The target is a bacterial FeS cluster biogenesis domain-containing protein. The site spans a helix, several strands and nearby loops, mixing hydrophobic side chains with glutamates.

Target sequence: MEKEKNIPSVVLTERAAQVFKESCQAEGLTLQDTFLRIGARPGGCSGWKYELESNSLEDVGPNDIKILSQDVSVIVDREALTDILGPIRIDYLDKNLVEQGFVFEQLITGHQCGCGESFTPVRDLKNG

The binder is a 120-residue nanobody, starting from: QWQLVESGGGLVQAGGSLRLSCTASGFSIFFQFMGWYRQTAGNEREWVALINLLGNWEYADSVKGRFTISRDNAKNTVYLQMNSLKPEDTAVYYCTAGLILADGDEDLYWGQGTPVTVSS

Numbering runs sequentially along each chain, without an antibody scheme. However plausible they look, all structures and binding effects here are computed, not measured. Each variant is built on, and compared with, the best design so far, called the working design.

## Variant 1: Phe31Leu/Leu101Ile

In CDR1, Phe31 sits against the target's Phe20, Leu36, Leu52, Glu53, Ser54 and Phe102, while CDR3's Leu101 only grazes target loop residue Val98 and its neighbours. Per the model, the pair probably boosts affinity, and both edits carry forward.

Leu31 keeps the target's Phe20 and Glu53, Ile101 settles onto its Val98, and binder Trp2 loses target Arg41. A smaller residue may fit better at 31, or firmer loop packing may help; neither edit can be credited alone.

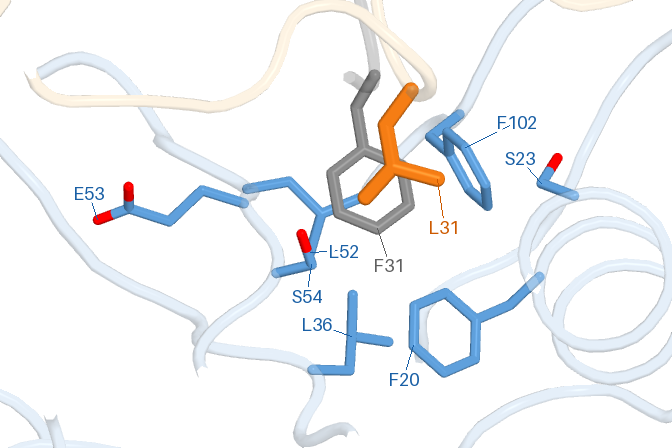
Phe31Leu, with the old side chain gray, the new one orange and target residues, including Phe20, Glu53 and Phe102, blue. Each close-up shows one of several predicted models, with close polar atoms joined by dashes; only those that persist from model to model count as bonds in the text.

## Variant 2: Ile101Arg/Glu106Gly

Ile101 rests on target Val98, and Glu106, also in CDR3, has no lasting contact. With these edits, the complex is predicted to form about as readily, so neither is kept.

Arg101 retains Val98 and adds a backbone hydrogen bond with target Gln100, while binder Asp107 forms a salt bridge with target Lys49. Glycine's flexibility may offset these gains.

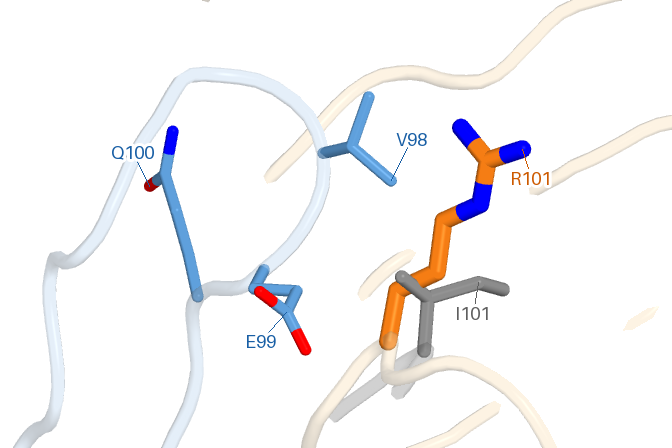
Ile101Arg beside target Val98, Glu99 and Gln100.

## Variant 3: Leu53Trp

Leu53 in CDR2 leans on target Tyr92. Checked in silico, tryptophan looks like a downgrade, and leucine stays.

Trp53 hydrogen-bonds to Tyr92 and reaches Val19 and Ser23 on the target's helix. Despite the added contacts, the ring is probably too bulky to sit comfortably.

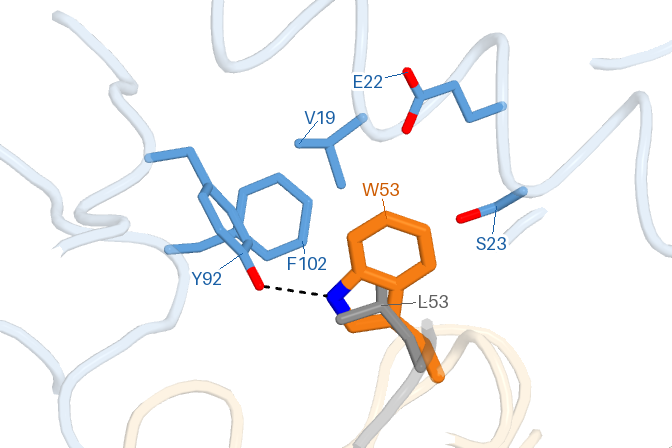
Leu53Trp among target Val19, Ser23 and Tyr92.

## Variant 4: Asp103Leu

CDR3's Asp103 only brushes the target's Val103, Cys115 and Glu117. Against this target, leucine makes for an essentially unchanged binder in the model, and is not adopted.

Leu103 lies against target Glu117 and hydrogen-bonds to it through its backbone. Removing an acid near a glutamate ought to help, but partly exposing a leucine may cancel that.

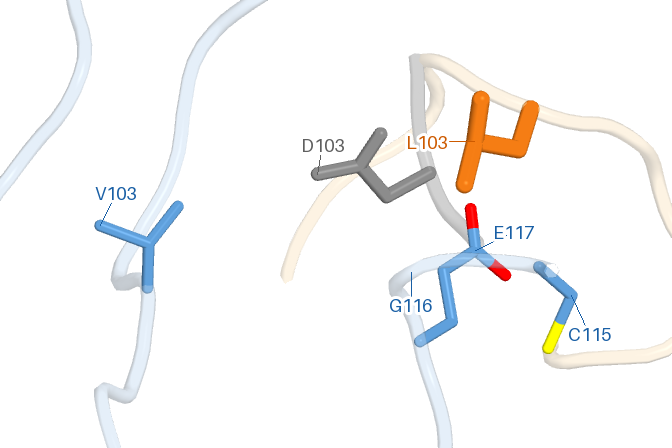
Asp103Leu near target Val103, Cys115 and Glu117.

## Variant 5: Leu54Tyr

Leu54 in CDR2 hardly reaches the target's Tyr92 and Gln100. Predicted affinity improves over the working design, which now takes on Leu54Tyr.

Tyr54 packs against target Gln100 and hydrogen-bonds to Glu22 on the helix, and binder Asp107 gains a salt bridge with target Lys49. Tyrosine's reach and hydroxyl, both lacking in leucine, likely explain the gain.

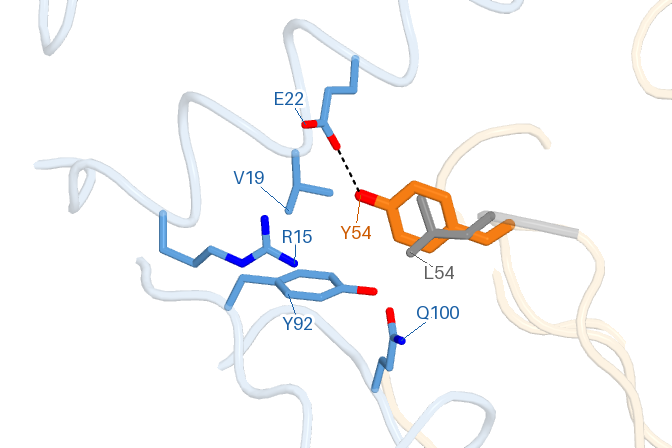
Leu54Tyr with target Glu22, Tyr92 and Gln100.

## Variant 6: Asn56Glu

CDR2's Asn56 touches target Leu97 and hydrogen-bonds to its backbone. With glutamate there, the binder ends up binding worse in the model, so asparagine remains.

Glu56 only skims the target, and binder Asn52 loses its bonds to the backbone of target Leu97 and Val98. Glutamate's side chain cannot donate a hydrogen bond, and its charge probably suits the loop's carbonyls poorly.

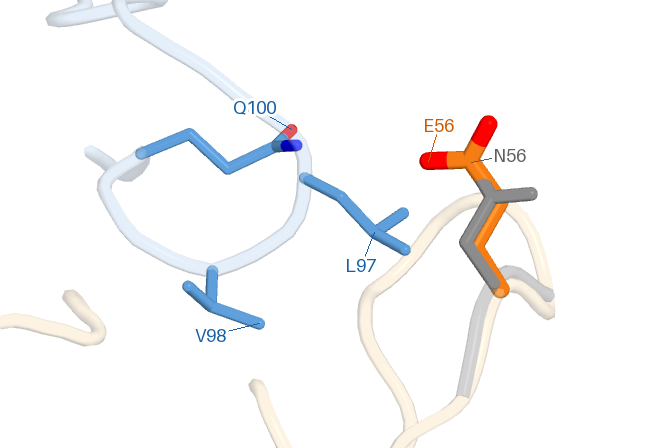
Asn56Glu beside target Leu97, Val98 and Gln100.

## Variant 7: Leu53Met

Leu53 still rests on target Tyr92. Per the model, methionine probably lowers affinity, and it is dropped.

Met53 contacts the target's Val19, Tyr92 and Phe102. Elsewhere, binder Asp107 loses its salt bridge while CDR3 gains hydrogen bonds. As with tryptophan, touching more does not help, suggesting that leucine's compact shape matters.

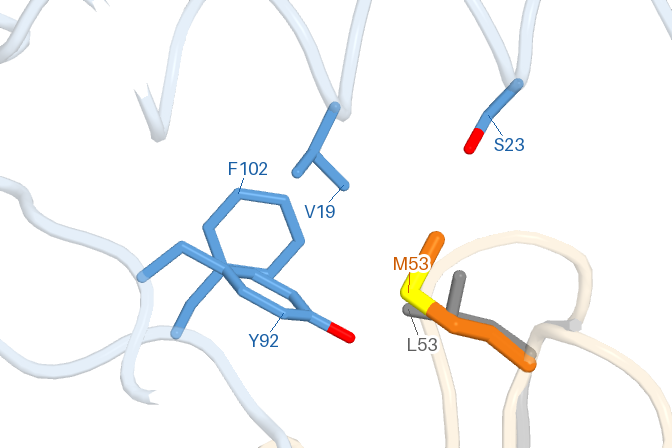
Leu53Met among target Val19, Tyr92 and Phe102.

## Variant 8: Ile100Arg

Ile100 in CDR3 lies against the target's Leu93 and Gly101. If it becomes arginine, the complex is expected to form about as readily, so the working design stands.

Arg100 keeps Gly101 and makes a backbone hydrogen bond to target Glu117. CDR2 loses its bonds to the target loop's backbone, but binder Asn52 gains one to target Gln100, plausibly an even trade.

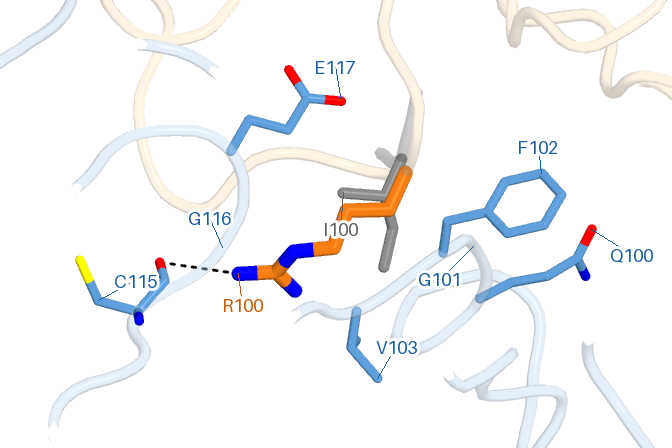
Ile100Arg near target Gly101, Val103 and Glu117.

## Variant 9: Ile100Leu

The same isoleucine, on target Leu93 and Gly101, now becomes its isomer. Checked in silico, this looks like a wash and is not kept.

Leu100 meets the target's Gly101 and Val103, apparently swapping one hydrophobic contact for a comparable one.

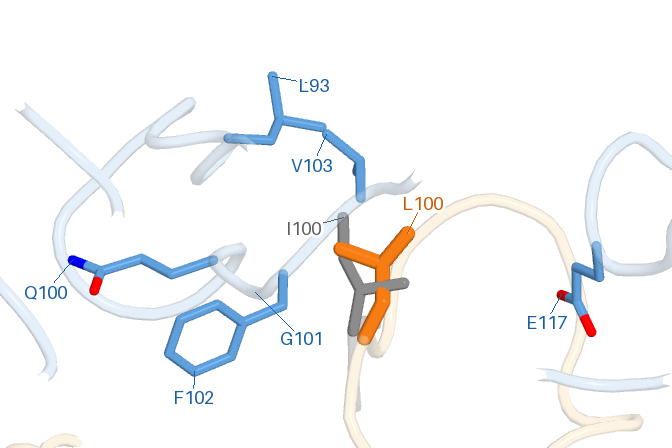
Ile100Leu with target Leu93, Gly101 and Val103.

## Variant 10: Phe33Pro

In the working design, CDR1's Phe33 has no persistent target contact. Proline makes for a better binder, by prediction, and carries forward.

Pro33 itself only grazes the target's Gln100 and Gly101, but other contacts shift. Binder Leu53 gains target Phe102, binder Leu99 gains target Gln100, and the backbone of binder Ala102 bonds to target Glu99. CDR3 also gives up a backbone bond with target Phe102 and packing against Gly101. The benefit is probably indirect, with less bulk or a stiffer backbone letting the loops reseat.

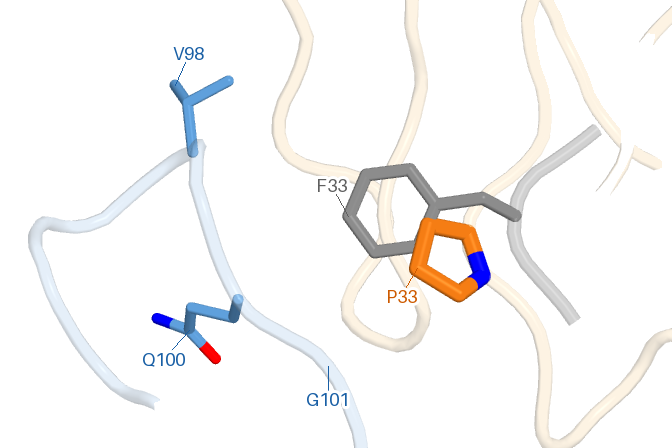
Phe33Pro near target Val98, Gln100 and Gly101.

## Variant 11: Leu53Phe

Leu53 now sits against target Phe102. Predicted affinity falls far below that of the working design, and the edit is discarded.

The model cannot place this variant reliably, so there are no contacts to interpret. Crowding by a rigid ring would be consistent with the tryptophan and methionine results.

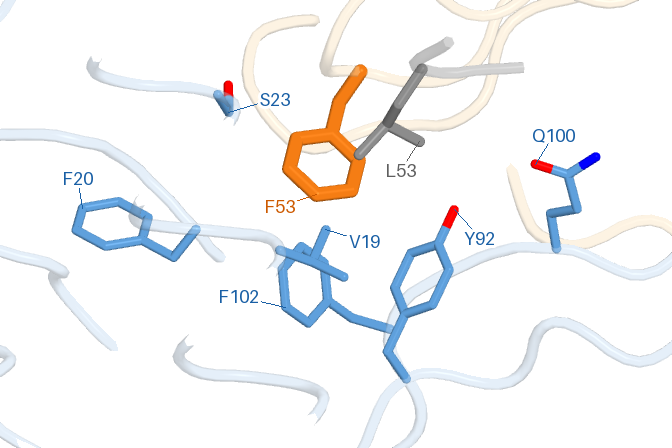
Leu53Phe with target Val19, Tyr92 and Phe102.

## Variant 12: Ile100Leu/Ile101Arg

Ile100 now just brushes target Glu99, while Ile101 rests on target Leu93. As for this pair, the binder ends up with weaker predicted binding, so both isoleucines stay.

Leu100 meets target Val98, Arg101 leaves Leu93 to bond with the backbone of target Cys115, and CDR2 loses its bonds to the target loop's backbone. Both edits appeared in neutral variants before Phe33Pro, so either they combine badly or position 101 now needs a hydrophobic residue.

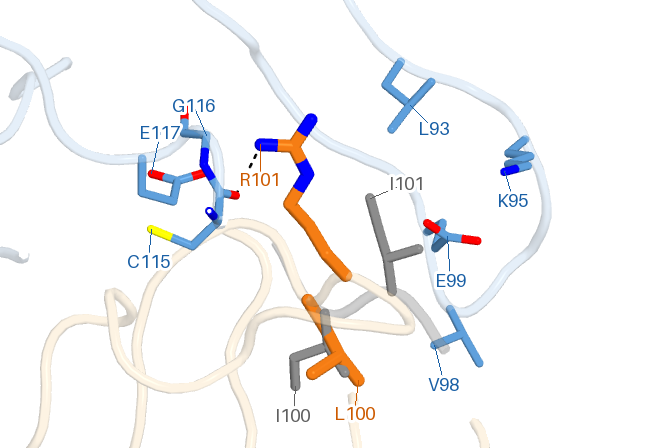
Ile100Leu/Ile101Arg near target Leu93, Val98 and Cys115.

## Variant 13: Leu31Ile

Leu31 contacts the target's Phe20, Leu52, Glu53 and Phe102. Per the model, isoleucine probably leaves affinity unaltered, and leucine is retained.

Ile31 holds all of these except Phe102. A branched side chain of equal size seems to fill the space adequately.

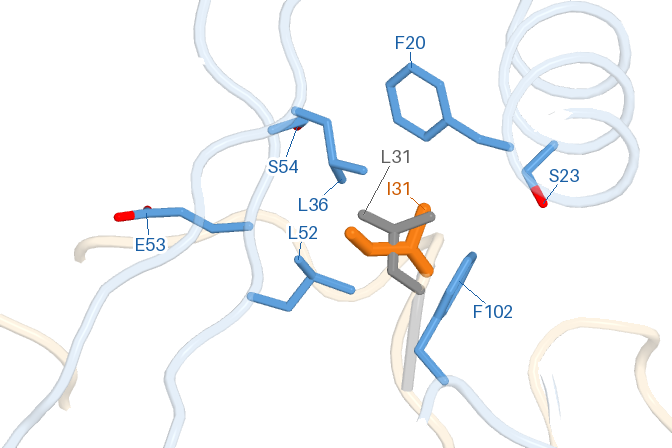
Leu31Ile among target Phe20, Leu52, Glu53 and Phe102.

## Variant 14: Leu50Phe/Tyr109Phe

CDR2's Leu50 touches target Val98, while CDR3's Tyr109 leans on target Arg41 and hydrogen-bonds to the backbone of target Tyr50. With both edits, the complex is predicted to form less readily, and neither is kept.

Phe50 still meets Val98, but Phe109 loses the hydrogen bond and shifts to target Lys49. The missing hydroxyl is a plausible cause, though extra bulk at 50 could contribute.

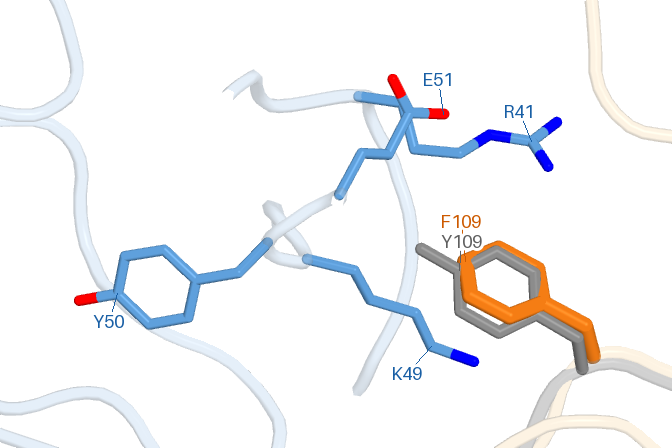
Tyr109Phe beside target Arg41, Lys49 and Tyr50.

## Variant 15: Phe27Arg/Trp57Tyr

Phe27 in CDR1 skims target Glu53, and Trp57 in CDR2 skims target Val98. Checked in silico, the pair looks like a downgrade and is set aside.

Arg27 packs against the target's Glu51 and Glu53, forming a salt bridge with Glu51, which binder Trp2 no longer contacts. Tyr57 remains peripheral. The salt bridge may not repay the loss of aromatic support within the binder, but the contacts don't settle this.

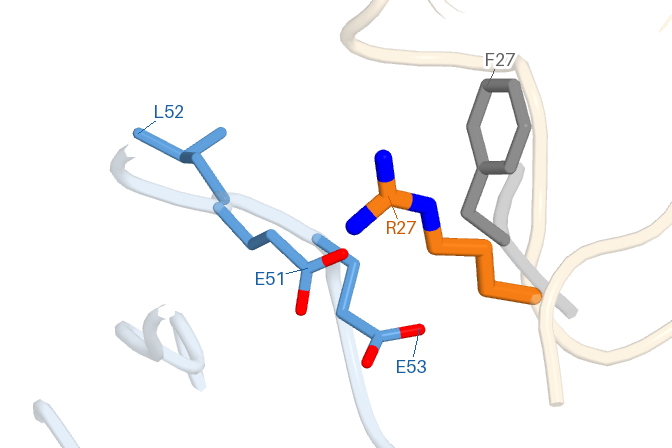
Phe27Arg near target Glu51, Leu52 and Glu53.

## Variant 16: Leu31Met

Leu31 again starts against the target's Phe20, Leu52, Glu53 and Phe102. Methionine makes for a worse binder in the model, so leucine stays.

Met31 exchanges target Leu52 and Phe102 for Leu36 and Ser54, which Phe31 also reached, and binder Asp107 leaves target Glu117. A compact, branched residue probably fits better than a long, flexible one.

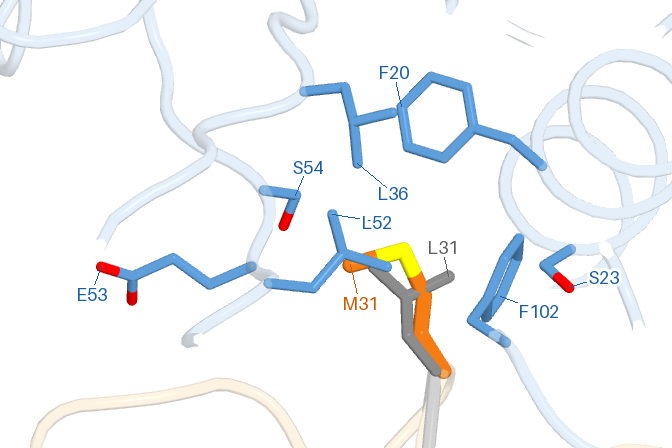
Leu31Met among target Phe20, Leu36, Glu53 and Ser54.

## Variant 17: Ile101Leu

Ile101 lies against target Leu93. Predicted affinity shows no real departure from the working design, which keeps isoleucine.

Leu101 holds Leu93 and adds target Glu99, while binder Tyr109 loses its hydrogen bond. Since this restores the starting residue, it hints that Phe31Leu drove the first gain, although the surroundings have since changed.

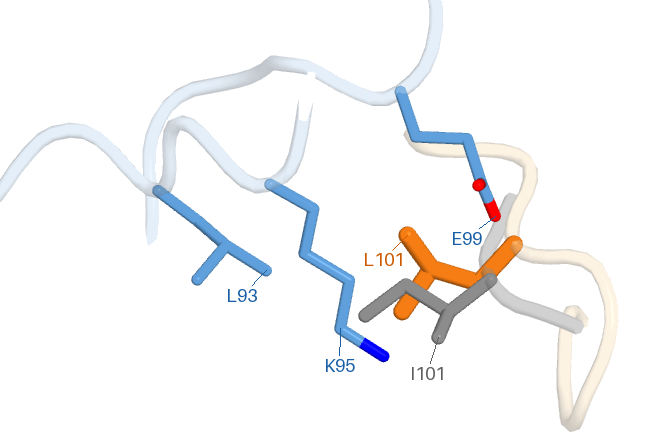
Ile101Leu beside target Leu93, Lys95 and Glu99.

## What the predictions favor

The best design overall carries Phe31Leu/Phe33Pro/Leu54Tyr/Leu101Ile. It is predicted to bind far better than the start, with a confidently modelled interface.

Final sequence: QWQLVESGGGLVQAGGSLRLSCTASGFSIFLQPMGWYRQTAGNEREWVALINLYGNWEYADSVKGRFTISRDNAKNTVYLQMNSLKPEDTAVYYCTAGLIIADGDEDLYWGQGTPVTVSS

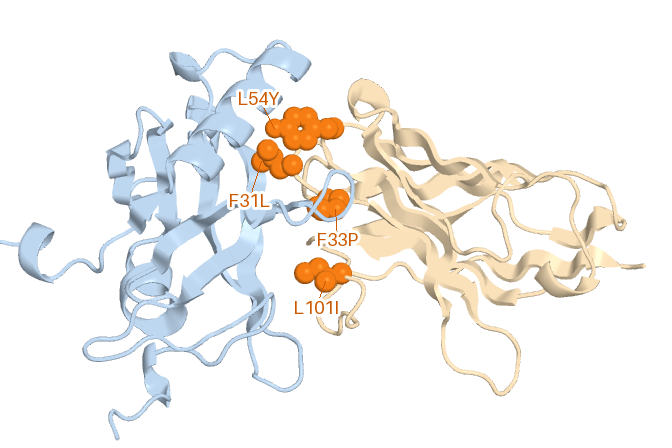
The final complex, with the target pale blue, the binder pale orange and side chains that differ from the start as orange spheres.

The predictions favor compact, branched hydrophobic residues around the target's Phe20 and Phe102: leucine or isoleucine at binder position 31, and leucine at 53. Binder Phe30 covers the helix, Leu50 meets target Val98, and Leu99 joins an aliphatic residue at 101 on target Leu93. Proline is preferred to phenylalanine at 33, apparently for its effect on the loops.

Around that packing, they favor neutral hydrogen-bond donors on the binder: Tyr54 for target Glu22, Asn52 and Asn56 for the target backbone around Leu97, and probably Tyr109 for the backbone of target Tyr50. Binder positions 100 and 103 tolerate the single edits tried.

They disfavor aromatics or methionine at 53, methionine at 31 and glutamate at 56. At 31 and 53 especially, a side chain that fits appears to matter more than one that reaches further.